Designing a minibinder against flagellar protein FliT

The target is flagellar protein FliT from Citrobacter koseri: MTNFIPSLTDWHALHALSITMLDLAHSGKWDELIEQEMNYVQLVEGIARNPISPGNTFLINQAKEILNAVLRNEAELKTLLQHRMEELRQLIDQTGKQQSVSTTYGNLAGNILFPSNLNQ

The starting minibinder is: MSKKEKKKKAKRKRRRLEDELPFLILFFPRPEEIDEALNLLQEALDAAETDGEYAAGKLREVIRILRRVRASAEDSKIERKATKARQAAEAAQ

Co-folded model of the target and the binder:
């Protein structure tokens, strides 16, 4: 991917941390991911406070490539979180809360009356 | 494993799942705010060579958002500690 450039140390650190956080999400280690969030925020804030000189086109272009990789990792992280939340809702409904919802609504919005679920 | 043991194990699994969902919901807005900050940083890089004042304005927005994220992280840390203490107390029963 991108070669290490010492004047972009914080940008490389941000990219490495984004990979670590994505790996934690893939592994379901949400507590550890949240522990890393403050470090991630501090890195981005530091980058914003110490911007690359406007005259340094080479460093700006390298930072853009690093940021694109970080943004891809961030997008996947959000997808994993959303999928886990959806998975949890389904598992909870299957094991217990489905009964409560069915009792409240009867057959109006119950699992049995969903027409789009034709192949059970 | 007996039917009673399977039912007790399933009840514990369900309780853990029910605790995890509110926990993740509490954290979901921060990835969106961080994504917003990263997109603003990208805008600053894109404008760095052509409009320095615009780029500087975007960087100030990044800093402002992340200060807000940092403040909300302190609140979430308190809530996470409370959740873990409750889970530990329930496991000890």
């Amino acid at each position: 991917m991108t070669n290490f450039i010492p004047s972009l140390t914080d940008w490389h650190a941000l990219h490495a941390l984004s990979i670590t956080m994505l790996d934690l999400a893939h592994s379901g280690k949400w507590d550890e991911l949240i522990e890393q969030e403050m470090n991630y925020v501090q890195l981005v804030e530091g980058i914003a406070r110490n911007p690359i000189s406007p005259g340094n086109t080479f460093l700006i272009n390298q930072a853009k490539e690093i940021l694109n990789a970080v943004l891809r990792n961030e997008a996947e992280l959000k997808t994993l979180l959303q999928h886990r939340m959806e998975e949890l809702r389904q598992l909870i409904d299957q094991t217990g809360k489905q009964q409560s919802v069915s009792t409240t609504y009867g057959n109006l919005a119950g699992n049995i009356l969903f027409p789009s679920n034709l192949n059970q | 494993m007996s039917k009673k043991e399977k039912k007790k194990k399933a009840k514990r699994k369900r309780r853990r799942l029910e605790d995890e969902l509110p926990f993740l919901i509490l954290f979901f807005p921060r990835p969106e705010e961080i994504d917003e900050a990263l997109n603003l940083l990208q805008e600053a890089l894109d404008a760095a060579e052509t409009d320095g004042e615009y780029a500087a304005g975007k960087l100030r927005e990044v800093i402002r958002i992340l200060r807000r994220v940092r403040a909300s992280a302190e609140d979430s840390k308190i809530e996470r500690k409370a959740t873990k203490a409750r889970q530990a107390a329930e496991a000890a029963q």

Every structure and every change in binding described here comes from computation, with nothing measured at the bench.

1. What does P31H + I34V + V62Y + K84N do to the starting binder? Predicted affinity is about the same, so the start remains the current lead. H31 trades proline's contact with target K78 for a hydrogen bond to target E74 and nearby packing, and Y62 bonds to the backbone of target V44. However, the shorter V34 loses target E37 and V41, and N84 gives up the salt bridge to target D31. Gains and losses may cancel.

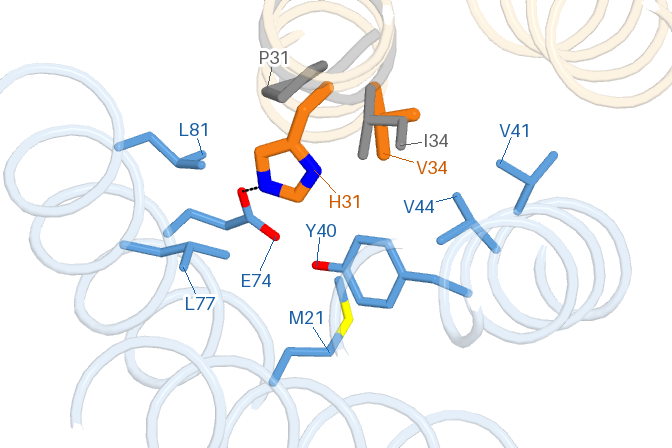
P31H and I34V near target Y40, V41, E74 and L77, with old side chains gray, new ones orange and target residues blue. In every panel, a dashed line is a polar contact in that particular model; a bond that most other predictions lack is treated as absent in the text.

2. How does E18V + E49H + R80H + K84R fare? It ties with the current lead in silico and is set aside. The binder shifts, V18 lets go of target I92, and H80 loses the salt bridge to target E35. Still, H49 keeps a hydrogen bond to target T57, and R84, positive like the lysine it replaces, keeps the bridge to target D31.

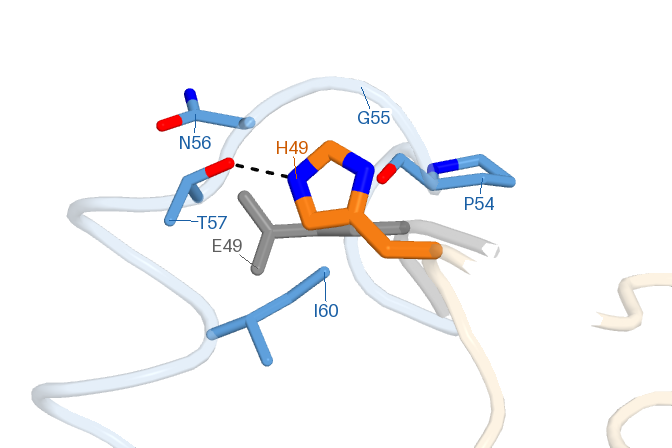
E49H beside target P54, G55, T57 and I60.

3. Does F23I + F28H + N39F + I63Q change anything? Little change in binding is expected, and the current lead stays. I23 only grazes target D31 and I34, where phenylalanine rested, and Q63 loses target E45. New packing between F39 and target L71 may compensate, while H28 still lies against target L81 and M85.

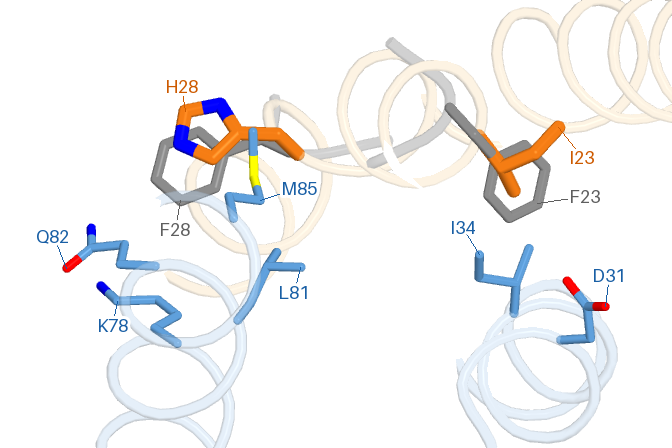
F28H and F23I with target D31, I34, L81 and M85.

4. What about N39W + E49L + L59M + R80E? This set is predicted to impair binding severely and is dropped. The binder cannot be placed reliably, so there are no new contacts to interpret. Plausibly, E80 repels target E35, which arginine attracted, and L49 cannot supply glutamate's hydrogen bond to target T57, but no single replacement can be blamed.

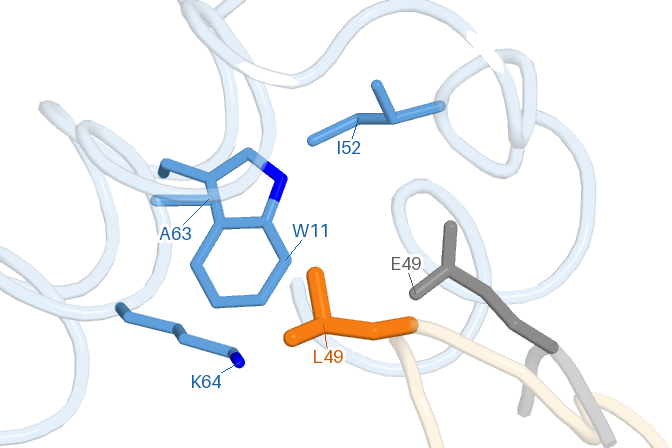
E49L with target W11, I52, A63 and K64, the old binder overlaid on the new pose.

5. Where does R14L + F23Y + L24F + R70L land? It slightly underperforms the current lead in silico and is not kept. Binder L24 fits among target W30, L81, R84 and M85, whereas the bulkier F24 retains only W30 and R84. L70 adds packing but forfeits the salt bridge to target E45, and L14 loses a hydrogen bond to target T95. Any of these could contribute.

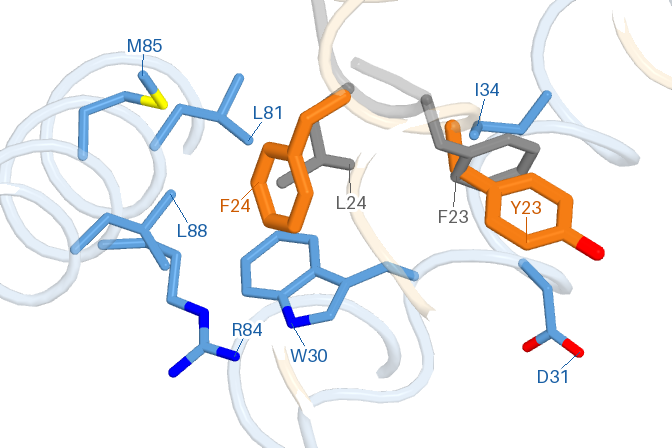
L24F and F23Y among target W30, D31, I34, L81, R84 and M85.

6. What comes of A10L + R14L + E18Q + P31L? Predicted affinity is slightly higher, and this becomes the current lead. L10 reaches target Q94, where alanine had no steady partner, and L31 adds target L77 to its contact with K78. L14 stays against target T95 without the hydrogen bond, while Q18 slips off target I92. Leucine offers nonpolar surface and suits a helix better than proline, which may help, although the four replacements share the credit.

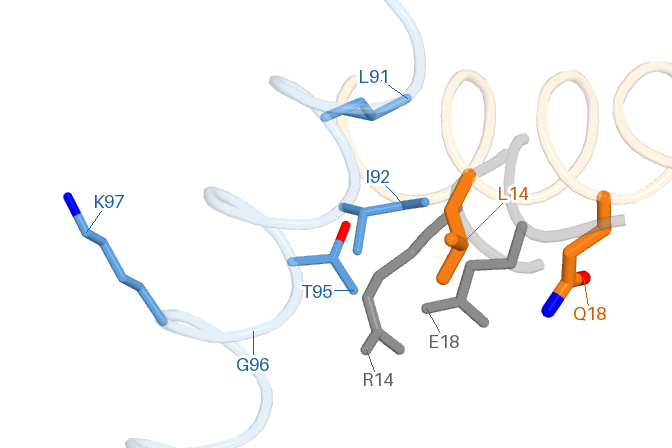
R14L and E18Q near target L91, I92 and T95.

7. How does the current lead respond to F23Y + L38E + L41Y + Q42T? The combination is expected to hurt badly and is discarded. The binder sits differently: E38 leaves leucine's site on target V44, L71 and E74, T42 loses the hydrogen bond to target N68, and Y23 has no steady partner. Y41 keeps target W11 and L67 but loses I47. A negative charge at binder position 38, amid nonpolar residues and beside a target glutamate, is a plausible cause, though it is not tested alone.

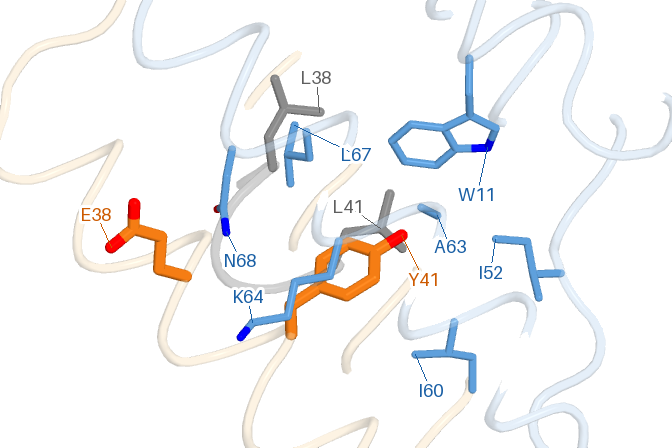
L41Y and L38E with target W11, K64, L67 and N68, the old binder overlaid on the new pose.

8. What does E49G do by itself? Predicted binding hardly moves, and the glutamate is retained. In the binder's loop, E49 hydrogen-bonds to target T57 and rests against I60, while glycine merely brushes target P54. Those loop contacts appear dispensable, although changes elsewhere in the interface may offset their loss.

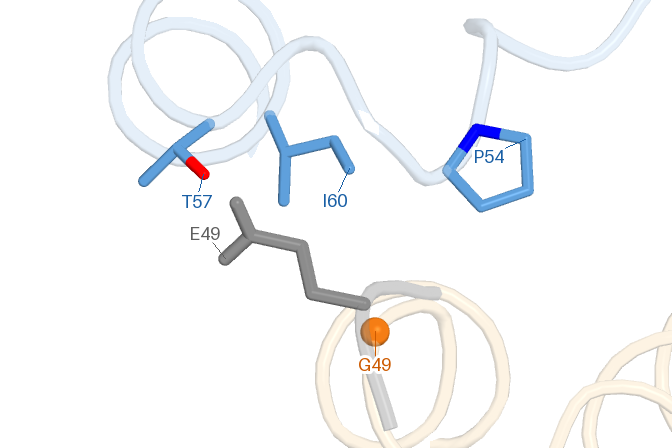
E49G near target P54, T57 and I60.

9. And F28Q alone? It is predicted to improve binding and joins the current lead. On the binder's first helix, phenylalanine touches target L81, Q82 and M85, while glutamine keeps only L81 and M85. These local contacts do not explain the gain. Changes elsewhere might: binder R16 no longer sits close to the like-charged target R84, and binder L14 now meets target I92.

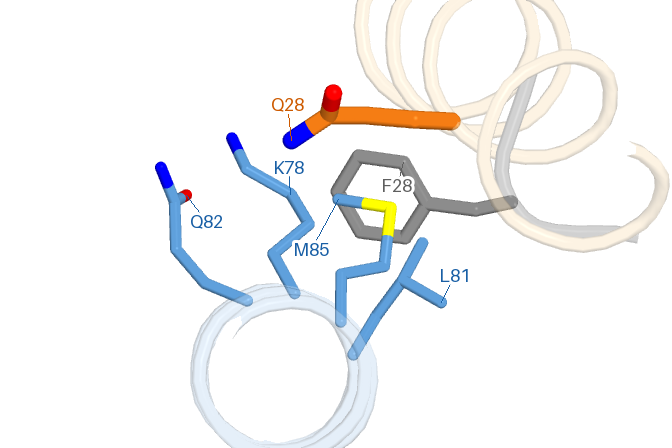
F28Q beside target K78, L81, Q82 and M85.

10. What follows from P22M + Q28F + R70K + E74L? The design outperforms the current lead in silico and takes its place. K70 keeps the salt bridge to target E45 and adds packing against target M38 and V41, a suitable job for a charged tip on a nonpolar stem. F28 regains target Q82, M22 has no steady target partner, and L74 only skims target M38. Since F28Q alone was favorable, the other replacements may outweigh its reversal, but this round cannot separate them.

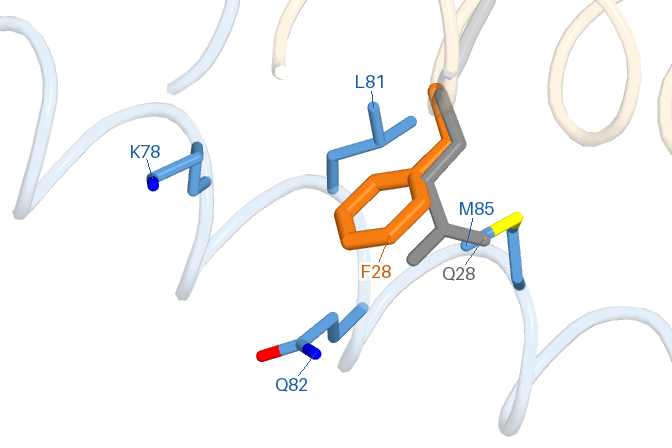
Q28F beside target K78, L81, Q82 and M85.

11. Do the larger rings of L10Y + L45W + V62Y + I63W matter? Predicted affinity is essentially unchanged, so none is kept. W45 touches the same target residues as leucine, namely W11, A63 and K64. Y62 again bonds to the backbone of target V44 and W63 adds target E45, but Y10 loses target T95. The extra bulk seems to fit without a net benefit.

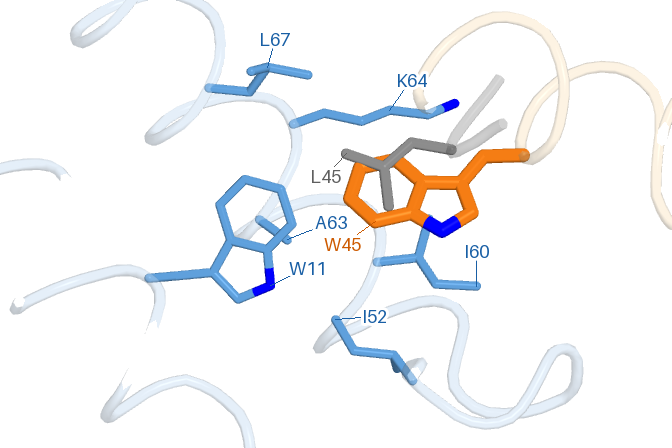
L45W among target W11, A63, K64 and L67.

12. How does K7Y + F23M + F28Q + K84H compare? It draws level in silico, leaving the current lead in place. Y7 gains target Q99 and M23 settles against target W30, D31 and I34, while H84 turns the salt bridge with target D31 into a hydrogen bond. Q28 again loses target Q82, and its earlier benefit does not show in this company.

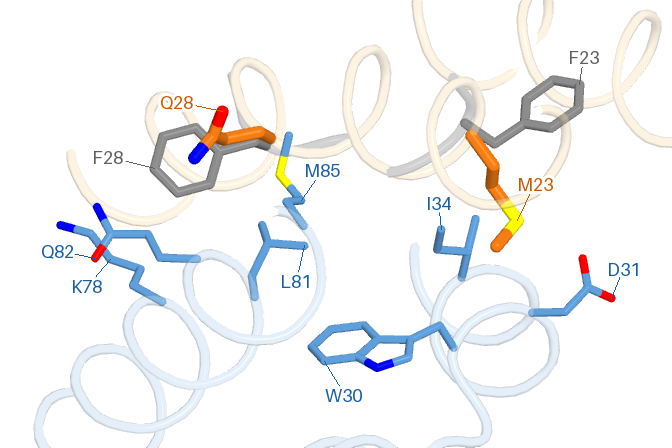
F28Q and F23M with target W30, D31, I34, L81 and M85.

13. What is the effect of L24I + F28L + N39V + E49G? It is expected neither to help nor to hurt, and is not adopted. I24 preserves all of leucine's partners, unlike the phenylalanine of round 5, which suggests that an aliphatic side chain of this size fits well. L28 holds target L81 and M85, V39 remains at the fringe of target L71, and G49 again sheds target T57 and I60.

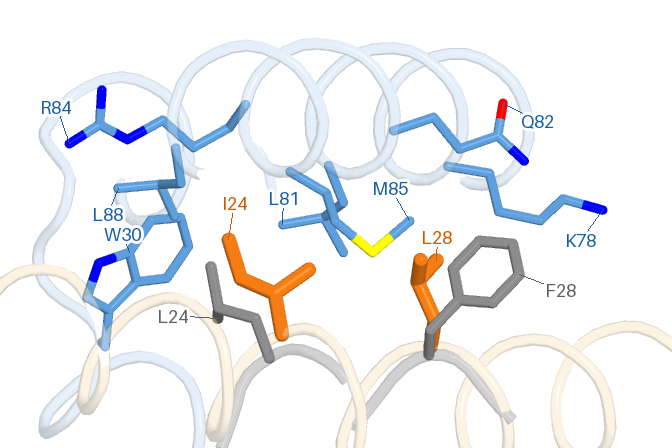
L24I and F28L among target W30, L81, R84 and M85.

14. Does K7A + K11E + I34V + A73V shift the balance? Predicted binding is much the same, and the current lead stands. A7 settles against target S102, V73 makes firmer contact with target E37 and M38, and E11 stays marginal near target Q99. As in round 1, trimming binder I34 to valine loses target V41, perhaps offsetting the gains.

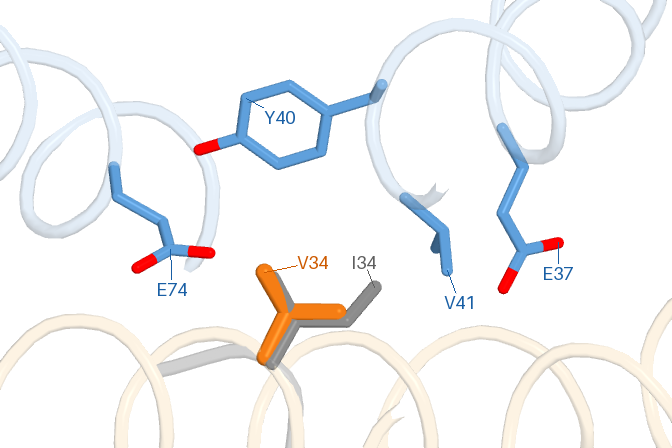
I34V near target E37, Y40, V41 and E74.

15. What happens with D35T? Predicted affinity holds steady, and the aspartate stays. Its salt bridge to target K78 gives way to threonine's hydrogen bonds with target E74 and K78. Binder E32 also picks up a bridge to that lysine, so a neighbor may cover for the missing charge.

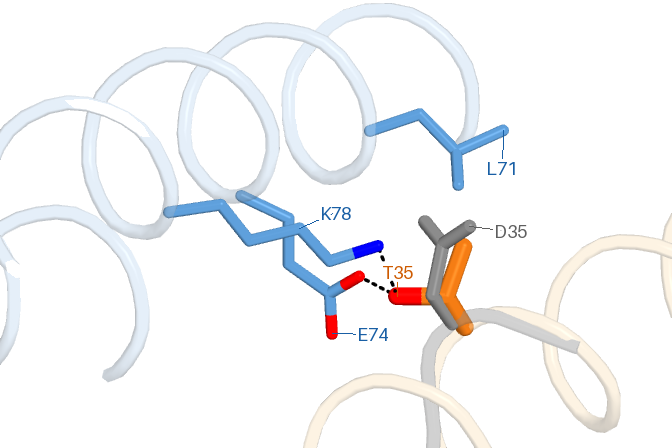
D35T beside target L71, E74 and K78.

16. What happens with L66Y? Predicted affinity is far lower, and the replacement is rejected. On the binder's second helix, L66 nestles against target V41, V44 and E45. With tyrosine, no dependable bound arrangement emerges. Because it comes alone, this replacement accounts for the drop, probably because a larger, rigid ring cannot fit where the helices meet.

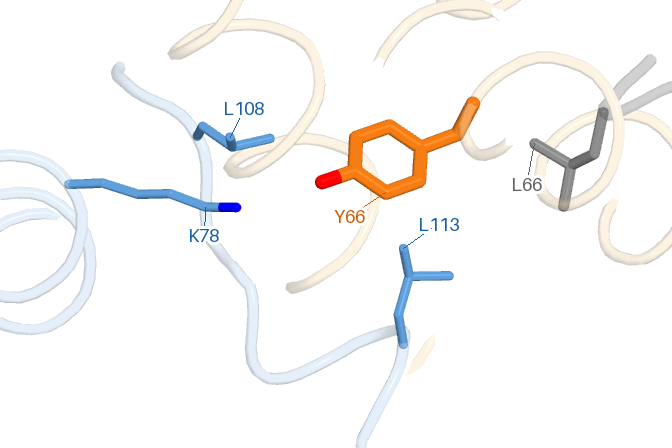
L66Y with target K78, L108 and L113, the old binder overlaid on the new pose.

17. How does R30S fare? It performs on a par with the current lead in silico and is not carried forward. Arginine lies against target E37 and forms a salt bridge with it, whereas serine offers it a hydrogen bond. A small polar partner appears sufficient here.

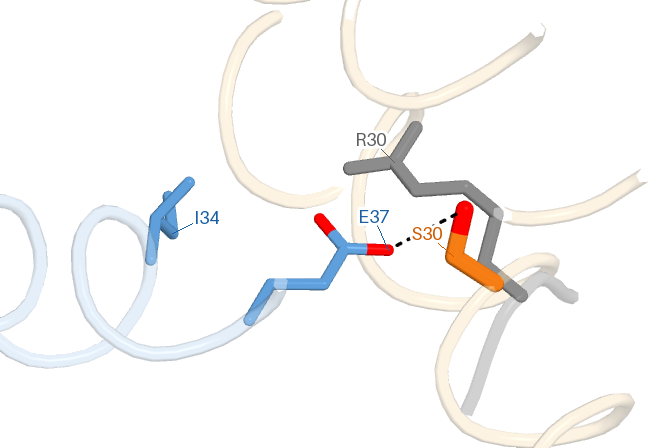
R30S near target I34 and E37.

The best design overall comes from round 10 and has far higher predicted affinity than the start, with a confidently modelled interface. It carries A10L + R14L + E18Q + P22M + P31L + R70K + E74L, and its sequence is: MSKKEKKKKLKRKLRRLQDELMFLILFFPRLEEIDEALNLLQEALDAAETDGEYAAGKLREVIRILRRVKASALDSKIERKATKARQAAEAAQ

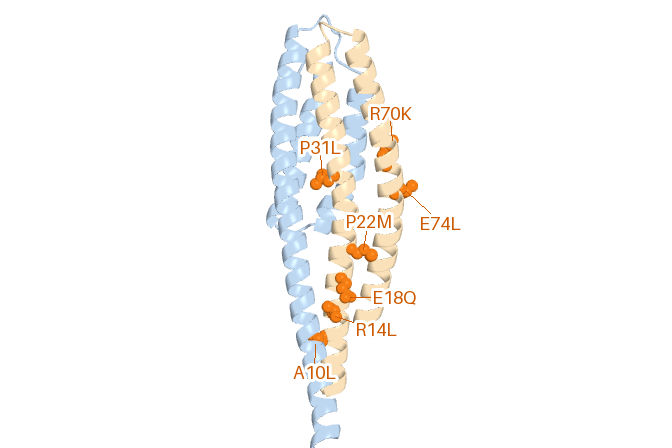
The whole final complex, with the target pale blue, the binder pale orange and side chains that differ from the start as orange spheres.

Against FliT, the predictions favor a long, mostly nonpolar face on the binder's first helix. Binder L10, L14, L17 and L21 cover the target from M85 to Q99, and binder L24 sits among target W30, L81, R84 and M85, where isoleucine also fits. Binder L31 meets target L77 and K78, and binder I34 meets target Y40 and V41. Further along, binder L38, L41 and L45 cover the patch around target V44, L67 and W11. On the second helix, the clearest preference is for leucine over tyrosine at position 66.

Around this core, the favored design pairs opposite charges: binder E20, D35 and D46 with target R84, K78 and K64, and binder R30, K70, R80 and K84 with target E37, E45, E35 and D31. Small hydrogen-bonding side chains do about as well at binder positions 30 and 35, and position 49 tolerates glycine. Binder position 28 accepts polar or nonpolar residues, with glutamine favored in its only test alone.

The predictions argue against tyrosine at binder position 66. They also caution against acidic residues at binder positions 38 and 80 and, more weakly, against phenylalanine at 24 or losing the positive charge at 70, though these appear only in combined replacements. Adding large aromatic side chains together at binder positions 10, 45, 62 and 63 brings no predicted gain.